Mutations in a nanobody designed against a nuclear transport factor 2 family protein

A tryptophan on a helix marked the binding site on the target, a nuclear transport factor 2 family protein from Hyphomicrobiales. Nonpolar side chains and several acidic residues lay around it. All structures described here, and every gain, loss or lack of change in binding, were computational estimates rather than measurements.

Target sequence: MNDVKILNAEELLLRSLELLPRDLDTWVALFAEDAVFELPYAGTFDAPTRRDGREAILGGMTWFMSLINDLKIGDVTVHTVAGRDAVVAEYAATGKMSANGRSFDQIYIVRVEARDGLIIHFTEYFDTLRFKNHLEG

Starting nanobody sequence: QVQLVESGGGLVQAGGSLRLSCTASGRTFGITANAWFRQAPGKEREFLATVLWDDGYEYYMDSVKGRFTISRDKGKNTVYLQMDSLKPEDTAVYYCTAFLRDPNNKLYWGQGTQVTVSS

Structure prediction before any mutation:
């Protein structure tokens, strides 16, 4: 009998951070087919604040990852949510802008909720001014 | 591999308009986004605008918002950049890009087209 490993929200978050820099197809497979990815602060520069389903989630992340080389994620702190298969986490990212090689850096707070070993809701809060400044070059 | 070819560049007076085109050929399945960049002489390449294929989301840098419009014709594998109210500081080589979702997960670049805006 295979030992089927059912990942909880913390394990799913950590796995997602490991996969994001190197394998987007495996990364998006951590999400339920009807999962929701939210970016509540993205509306401050007219970006979509919500993507529904794997296809839309992959599309948005694919675009983001096209802008960044050598993405590294660190300083991860995870807080469990009592009574739910969910976590809140803080982490930082660094890398290089693909267009000009300048440094990229960002800080995050995320909320990840899981069900049956898959992410069903991922909410990401990021520094929108920092991101816009990196795009401007 | 995908190949991108830009066209539509040239010389234009300040206040004028140009429409750049970029046509993709080769292995074009899996393109998920297009973007335009430019590089002025002696400057670093800068991002201008993008369009995502899944939901049509468009994003523009402040320097071109309201003056430039990105669009695409999925049937022709072509992305456009309509540039209005051109200024001398818009003078640059303009590059189109496509992002393919494949094992490399990276941005593919065209060769660029020169835009020159005279004062």
């Amino acid at each position: 009998m295979n030992d089927v490993k059912i990942l909880n929200a913390e394990e799913l978050l950590l796995r997602s951070l490991e996969l994001l820099p190197r394998d987007l197809d495996t990364w998006v497979a951590l999400f339920a087919e009807d999962a929701v990815f939210e970016l509540p602060y993205a509306g401050t520069f007219d970006a979509p604040t919500r993507r529904d389903g794997r296809e839309a989630i992959l599309g948005g992340m694919t675009w983001f990852m096209s802008l960044i080389n050598d993405l590294k994620i660190g300083d991860v702190t995870v807080h469990t949510v009592a009574g739910r298969d969910a976590v809140v986490a803080e982490y930082a990212a660094t890398g290089k802008m693909s267009a000009n090689g300048r440094s990229f850096d960002q800080i995050y707070i995320v909320r990840v909720e899981a069900r049956d070993g898959l992410i069903i809701h991922f909410t990401e809060y990021f520094d929108t001014l920092r991101f816009k400044n990196h795009l401007e070059g | 591999q995908v190949q991108l070819v830009e066209s539509g560049g040239g010389l234009v007076q300040a206040g004028g308009s140009l429409r750049l085109s970029c046509t993709a050929s080769g292995r074009t399945f899996g393109i998920t986004a297009n973007a335009w960049f430019r590089q002025a002489p002696g400057k670093e390449r800068e991002f201008l605008a993008t369009v995502l294929w899944d939901d049509g989301y468009e994003y523009y840098m402040d320097s071109v918002k309201g003056r430039f419009t990105i669009s695409r014709d999925k049937g022709k594998n072509t992305v456009y950049l309509q540039m209005d109210s051109l200024k001398p500081e818009d003078t640059a080589v303009y590059y189109c890009t496509a992002f393919l979702r494949d094992p490399n997960n990276k941005l593919y670049w065209g060769q660029g087209t020169q835009v020159t805006v005279s004062s």

Residues were numbered sequentially along each chain, not by an antibody scheme. Initially, binder A33, F47, T50 and L52 surrounded that tryptophan, target W63. Each round mutated the working design, the best so far, and was compared with it.

In the first round, carrying R to S at position 101 and N to F at position 105, both in CDR3, the modelled complex appeared less stable. Binder R101 had formed a salt bridge with target D25 and touched target L58, while binder N105 had no persistent partner. The variant could not be placed reliably, so the cause remained unclear.

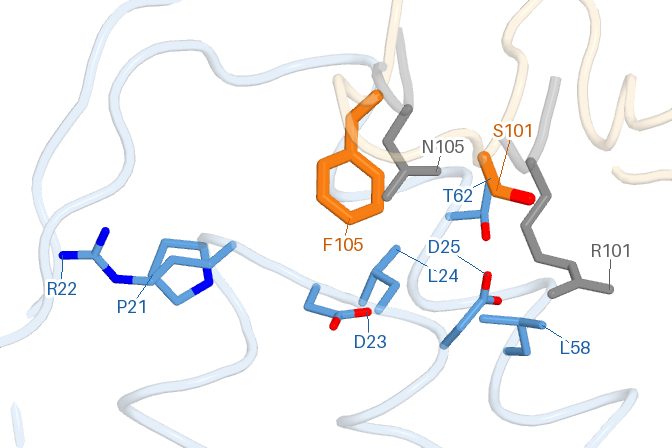
R to S at 101 and N to F at 105 near target R22, D25 and L58, with old side chains gray, new ones orange and target residues blue. These views use one predicted model apiece and draw its polar contacts as dashes; the text goes by what most predictions agree on, which may be fewer bonds.

As a result of Y to R at position 59, in CDR2, predicted affinity was lost. The tyrosine had rested against target F45 and L135. No dependable binding geometry emerged, but a flexible, charged side chain probably suited this nonpolar patch less well than a ring.

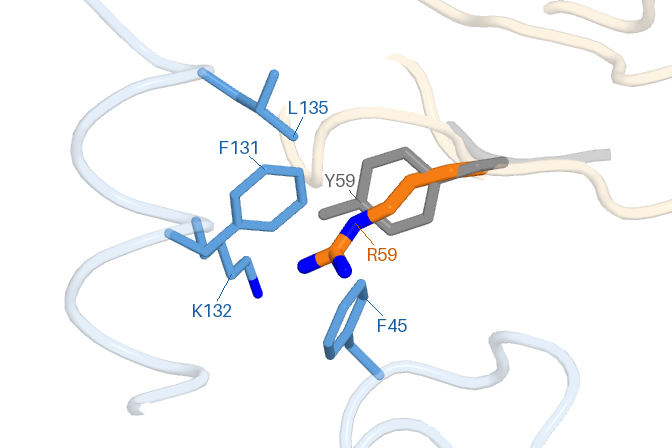
Y to R at 59, overlaid on the earlier pose, with target F45, K132 and L135.

The model indicated that L to S at position 52 with Y to E at position 59 weakened the interface. These CDR2 residues had covered target W63, F45 and L135. The variant's placement was uncertain, though both mutations removed nonpolar surface and either could have been responsible.

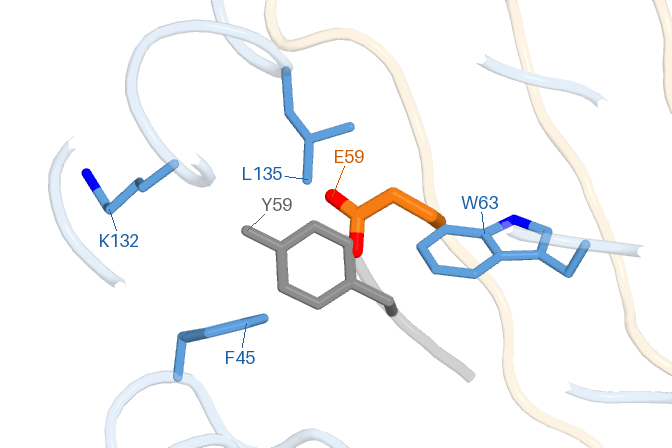
Y to E at 59 with target F45, W63 and L135.

Y to R at position 57 with F to I at position 99 weakened predicted binding. Binder Y57, in CDR2, had lain against target A47 and P48, and binder F99, in CDR3, against target T62 and S66. Losing either ring may have cost packing, but the new contacts could not be established.

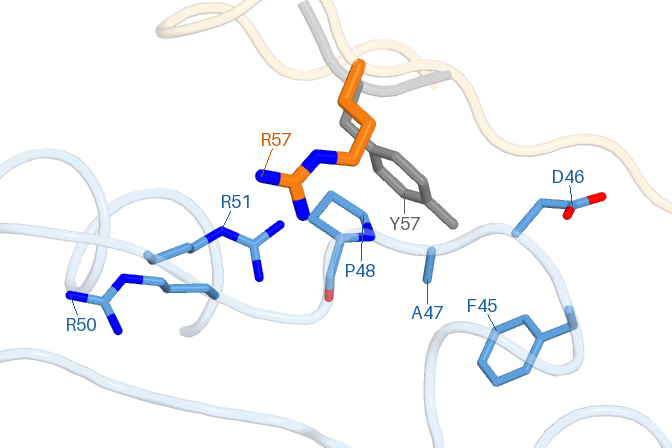
Y to R at 57, overlaid on the earlier pose, with target D46, A47 and P48.

Carrying T to V at position 32 and Y to F at position 59, the modelled complex appeared about as stable as before. The CDR1 valine settled against target T62, which the threonine had only grazed. The phenylalanine retained target F45 and L135 and reached W63, suggesting that a ring sufficed in this setting. The starting sequence remained the working design.

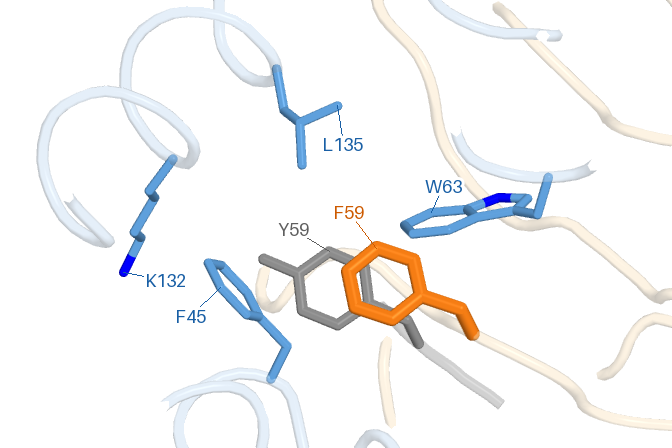
Y to F at 59 with target F45, W63 and L135.

With T to P at position 50 and R to S at position 101, predicted affinity was neither appreciably gained nor lost. The CDR2 proline still touched target W63 but lacked the threonine's hydrogen bond to it. The serine replaced the salt bridge to target D25 with hydrogen bonds and met target L24. Neither original polar interaction seemed indispensable, although the pair was not retained.

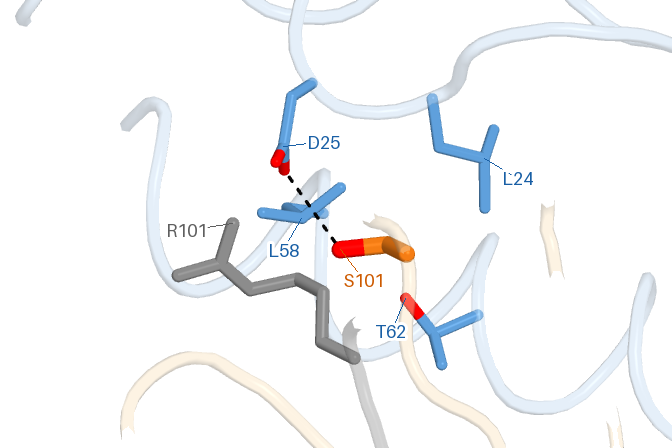
R to S at 101 with target L24, D25 and L58.

The model indicated that Y to W at position 57 greatly strengthened the interface. The tyrosine had touched target A47 and P48, whereas the tryptophan spanned target P48 and W63, probably burying more nonpolar surface with its larger ring system. Binder Y59 and R45 also gained hydrogen bonds to the backbone of target F45 and A99, respectively. This variant became the working design.

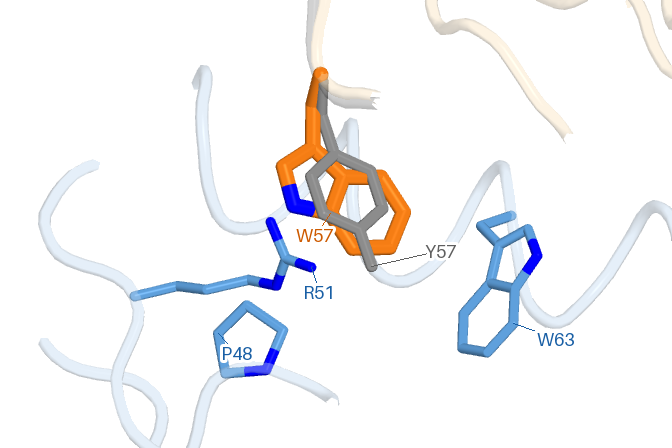
Y to W at 57, with the old binder overlaid on the new pose, beside target P48, R51 and W63.

T to I at position 50 sharply weakened predicted binding. Both side chains lay against target W63, and the threonine no longer hydrogen bonded to it in the working design, so the contacts did not explain the loss. Isoleucine may have been too bulky for a space that had earlier accepted the compact proline.

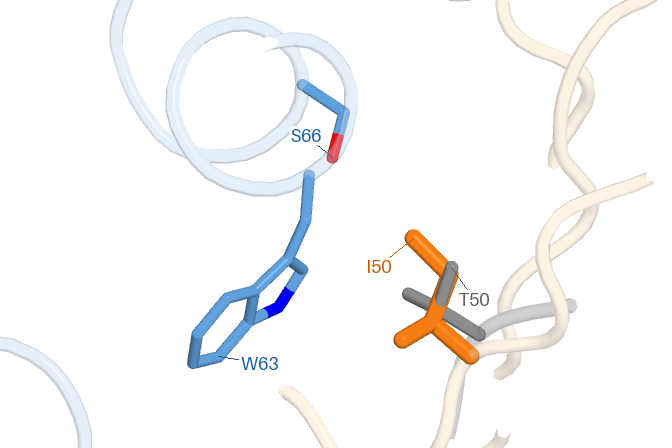
T to I at 50 with target W63 and S66.

Carrying Y to F at position 59 and N to L at position 104, the modelled complex appeared less stable. Phenylalanine kept a contact with target W63 but could not make the tyrosine's hydrogen bond to the backbone of target F45. That bond had been absent when phenylalanine was tolerated earlier, which might explain the difference. However, the CDR3 leucine, which lost the asparagine's faint contact with target R22, could also have contributed.

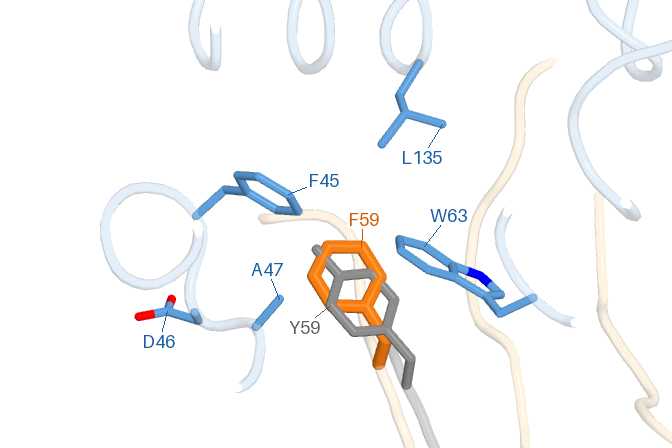
Y to F at 59 with target F45, A47 and W63.

As a result of I to N at position 31 and D to G at position 102, predicted affinity was gained. Position 31, in CDR1, had no lasting target contact before or after, and the CDR3 glycine only brushed target R22 and D25, so direct contacts explained little. Removing a negative charge near target D25, or freeing the loop, may have helped. Both mutations entered the working design.

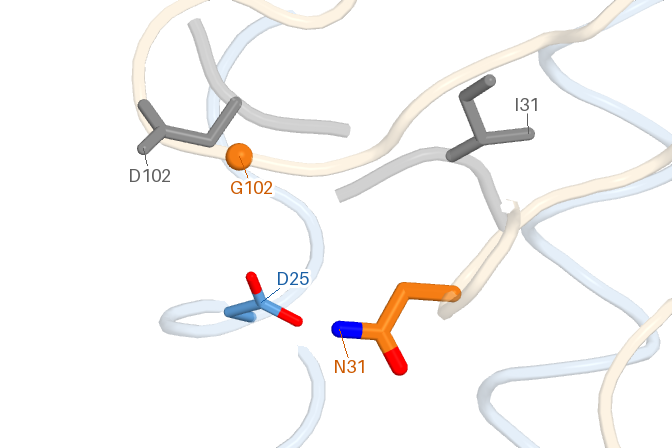
I to N at 31 and D to G at 102 with target D25.

The model indicated that R to L at position 101 with N to W at position 105 severely weakened the interface. Leucine kept contact with target L24 and L58 but lost the arginine's salt bridge to target D25 and hydrogen bond to target T62. Tryptophan spread over target P21, R22, D23 and M65, where asparagine had made only glancing contact, while binder Y59 lost its hydrogen bond. The added bulk may have shifted the binder unfavorably.

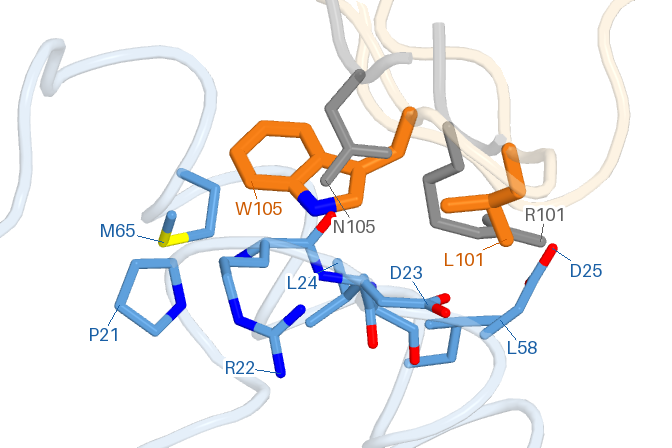
R to L at 101 and N to W at 105 with target P21, R22, D25 and M65.

W to V at position 57 greatly weakened predicted binding. Valine made no sustained contact where tryptophan had bridged target P48 and W63, and the hydrogen bonds from binder Y59 and R101 to target F45 and T62 disappeared. The large ring therefore seemed to support neighboring interactions as well as its own.

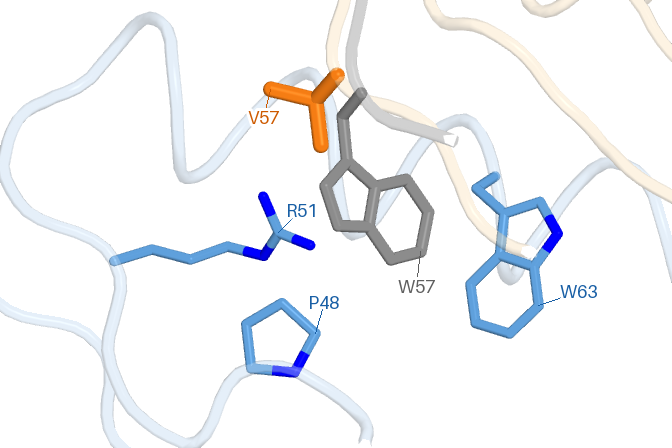
W to V at 57 with target P48, R51 and W63.

Carrying D to N at position 54 and R to A at position 101, the modelled complex appeared more stable. The CDR2 aspartate had made no regular contact, but the neutral asparagine hydrogen bonded to target E55, plausibly because charge repulsion was removed. Alanine gave up the salt bridge to target D25 and touched only target L24, while binder N105 gained a hydrogen bond to the backbone of target L20. The contributions could not be separated, and both mutations were carried forward.

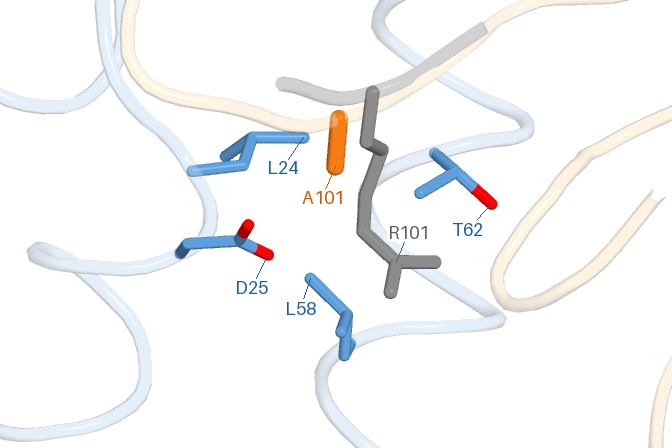
R to A at 101 with target L24, D25, L58 and T62.

As a result of W to R at position 57 and Y to L at position 59, much predicted affinity was lost. The rings had covered target F45, A47, P48 and W63. The binder now sat differently, with the arginine hydrogen bonded to target N69 and the leucine against target S66, suggesting that the aromatic pair had anchored the earlier orientation.

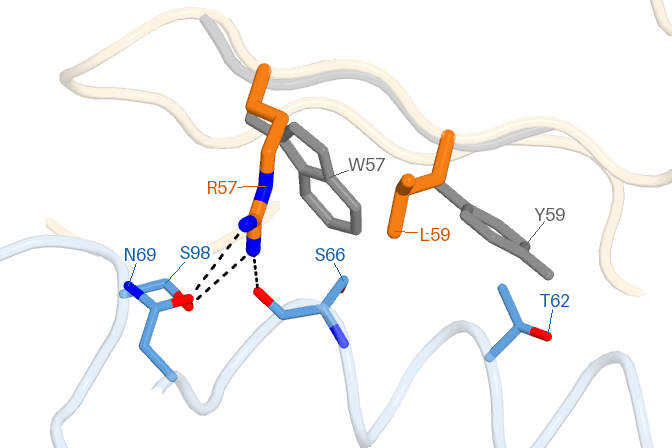
W to R at 57 and Y to L at 59, with the old binder overlaid on the new pose, beside target S66 and N69.

The model indicated that T to I at position 50 with L to W at position 52 weakened the interface. Isoleucine stayed against target W63, and tryptophan extended the leucine's contact with target G59 to L58 and T62. Since isoleucine alone had been damaging in an earlier working design, the loss could not be assigned to the tryptophan.

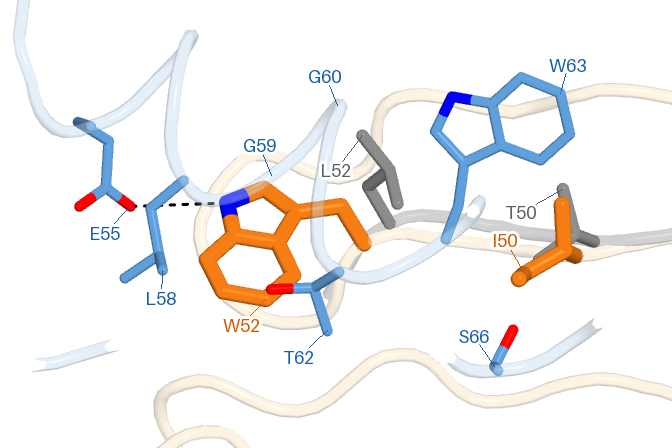
T to I at 50 and L to W at 52 with target L58, G59, T62 and W63.

The best design came from round 13 and combined I to N at 31, D to N at 54, Y to W at 57, R to A at 101 and D to G at 102. It had a confidently modelled interface and was predicted to bind far better than the start.

Final sequence: QVQLVESGGGLVQAGGSLRLSCTASGRTFGNTANAWFRQAPGKEREFLATVLWNDGWEYYMDSVKGRFTISRDKGKNTVYLQMDSLKPEDTAVYYCTAFLAGPNNKLYWGQGTQVTVSS

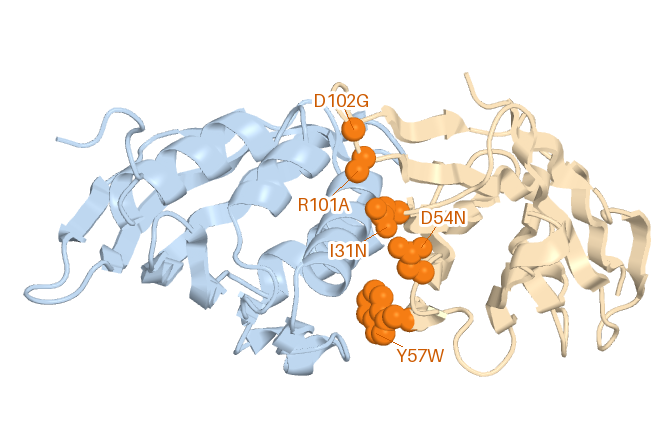
The final complex, with the target pale blue, the binder pale orange and side chains that differ from the start as orange spheres.

Overall, the predictions favored aromatic cover around target W63: tryptophan at binder position 57, reaching target P48, and tyrosine at 59, hydrogen bonded to the backbone of target F45. They favored a compact residue at binder position 50 and, with evidence only from paired mutations, neutral residues at 54 and 102 near target E55 and D25. Alanine was accommodated at binder position 101, with N105 bonding to the nearby target backbone. Binder F99 against the target's helical surface and framework salt bridges to target D46, R102 and K132 completed the interface, though none was tested alone. The predictions argued against small or charged replacements for the rings at binder positions 57 and 59, against isoleucine at 50 and, less certainly, against bulky aromatics at 105.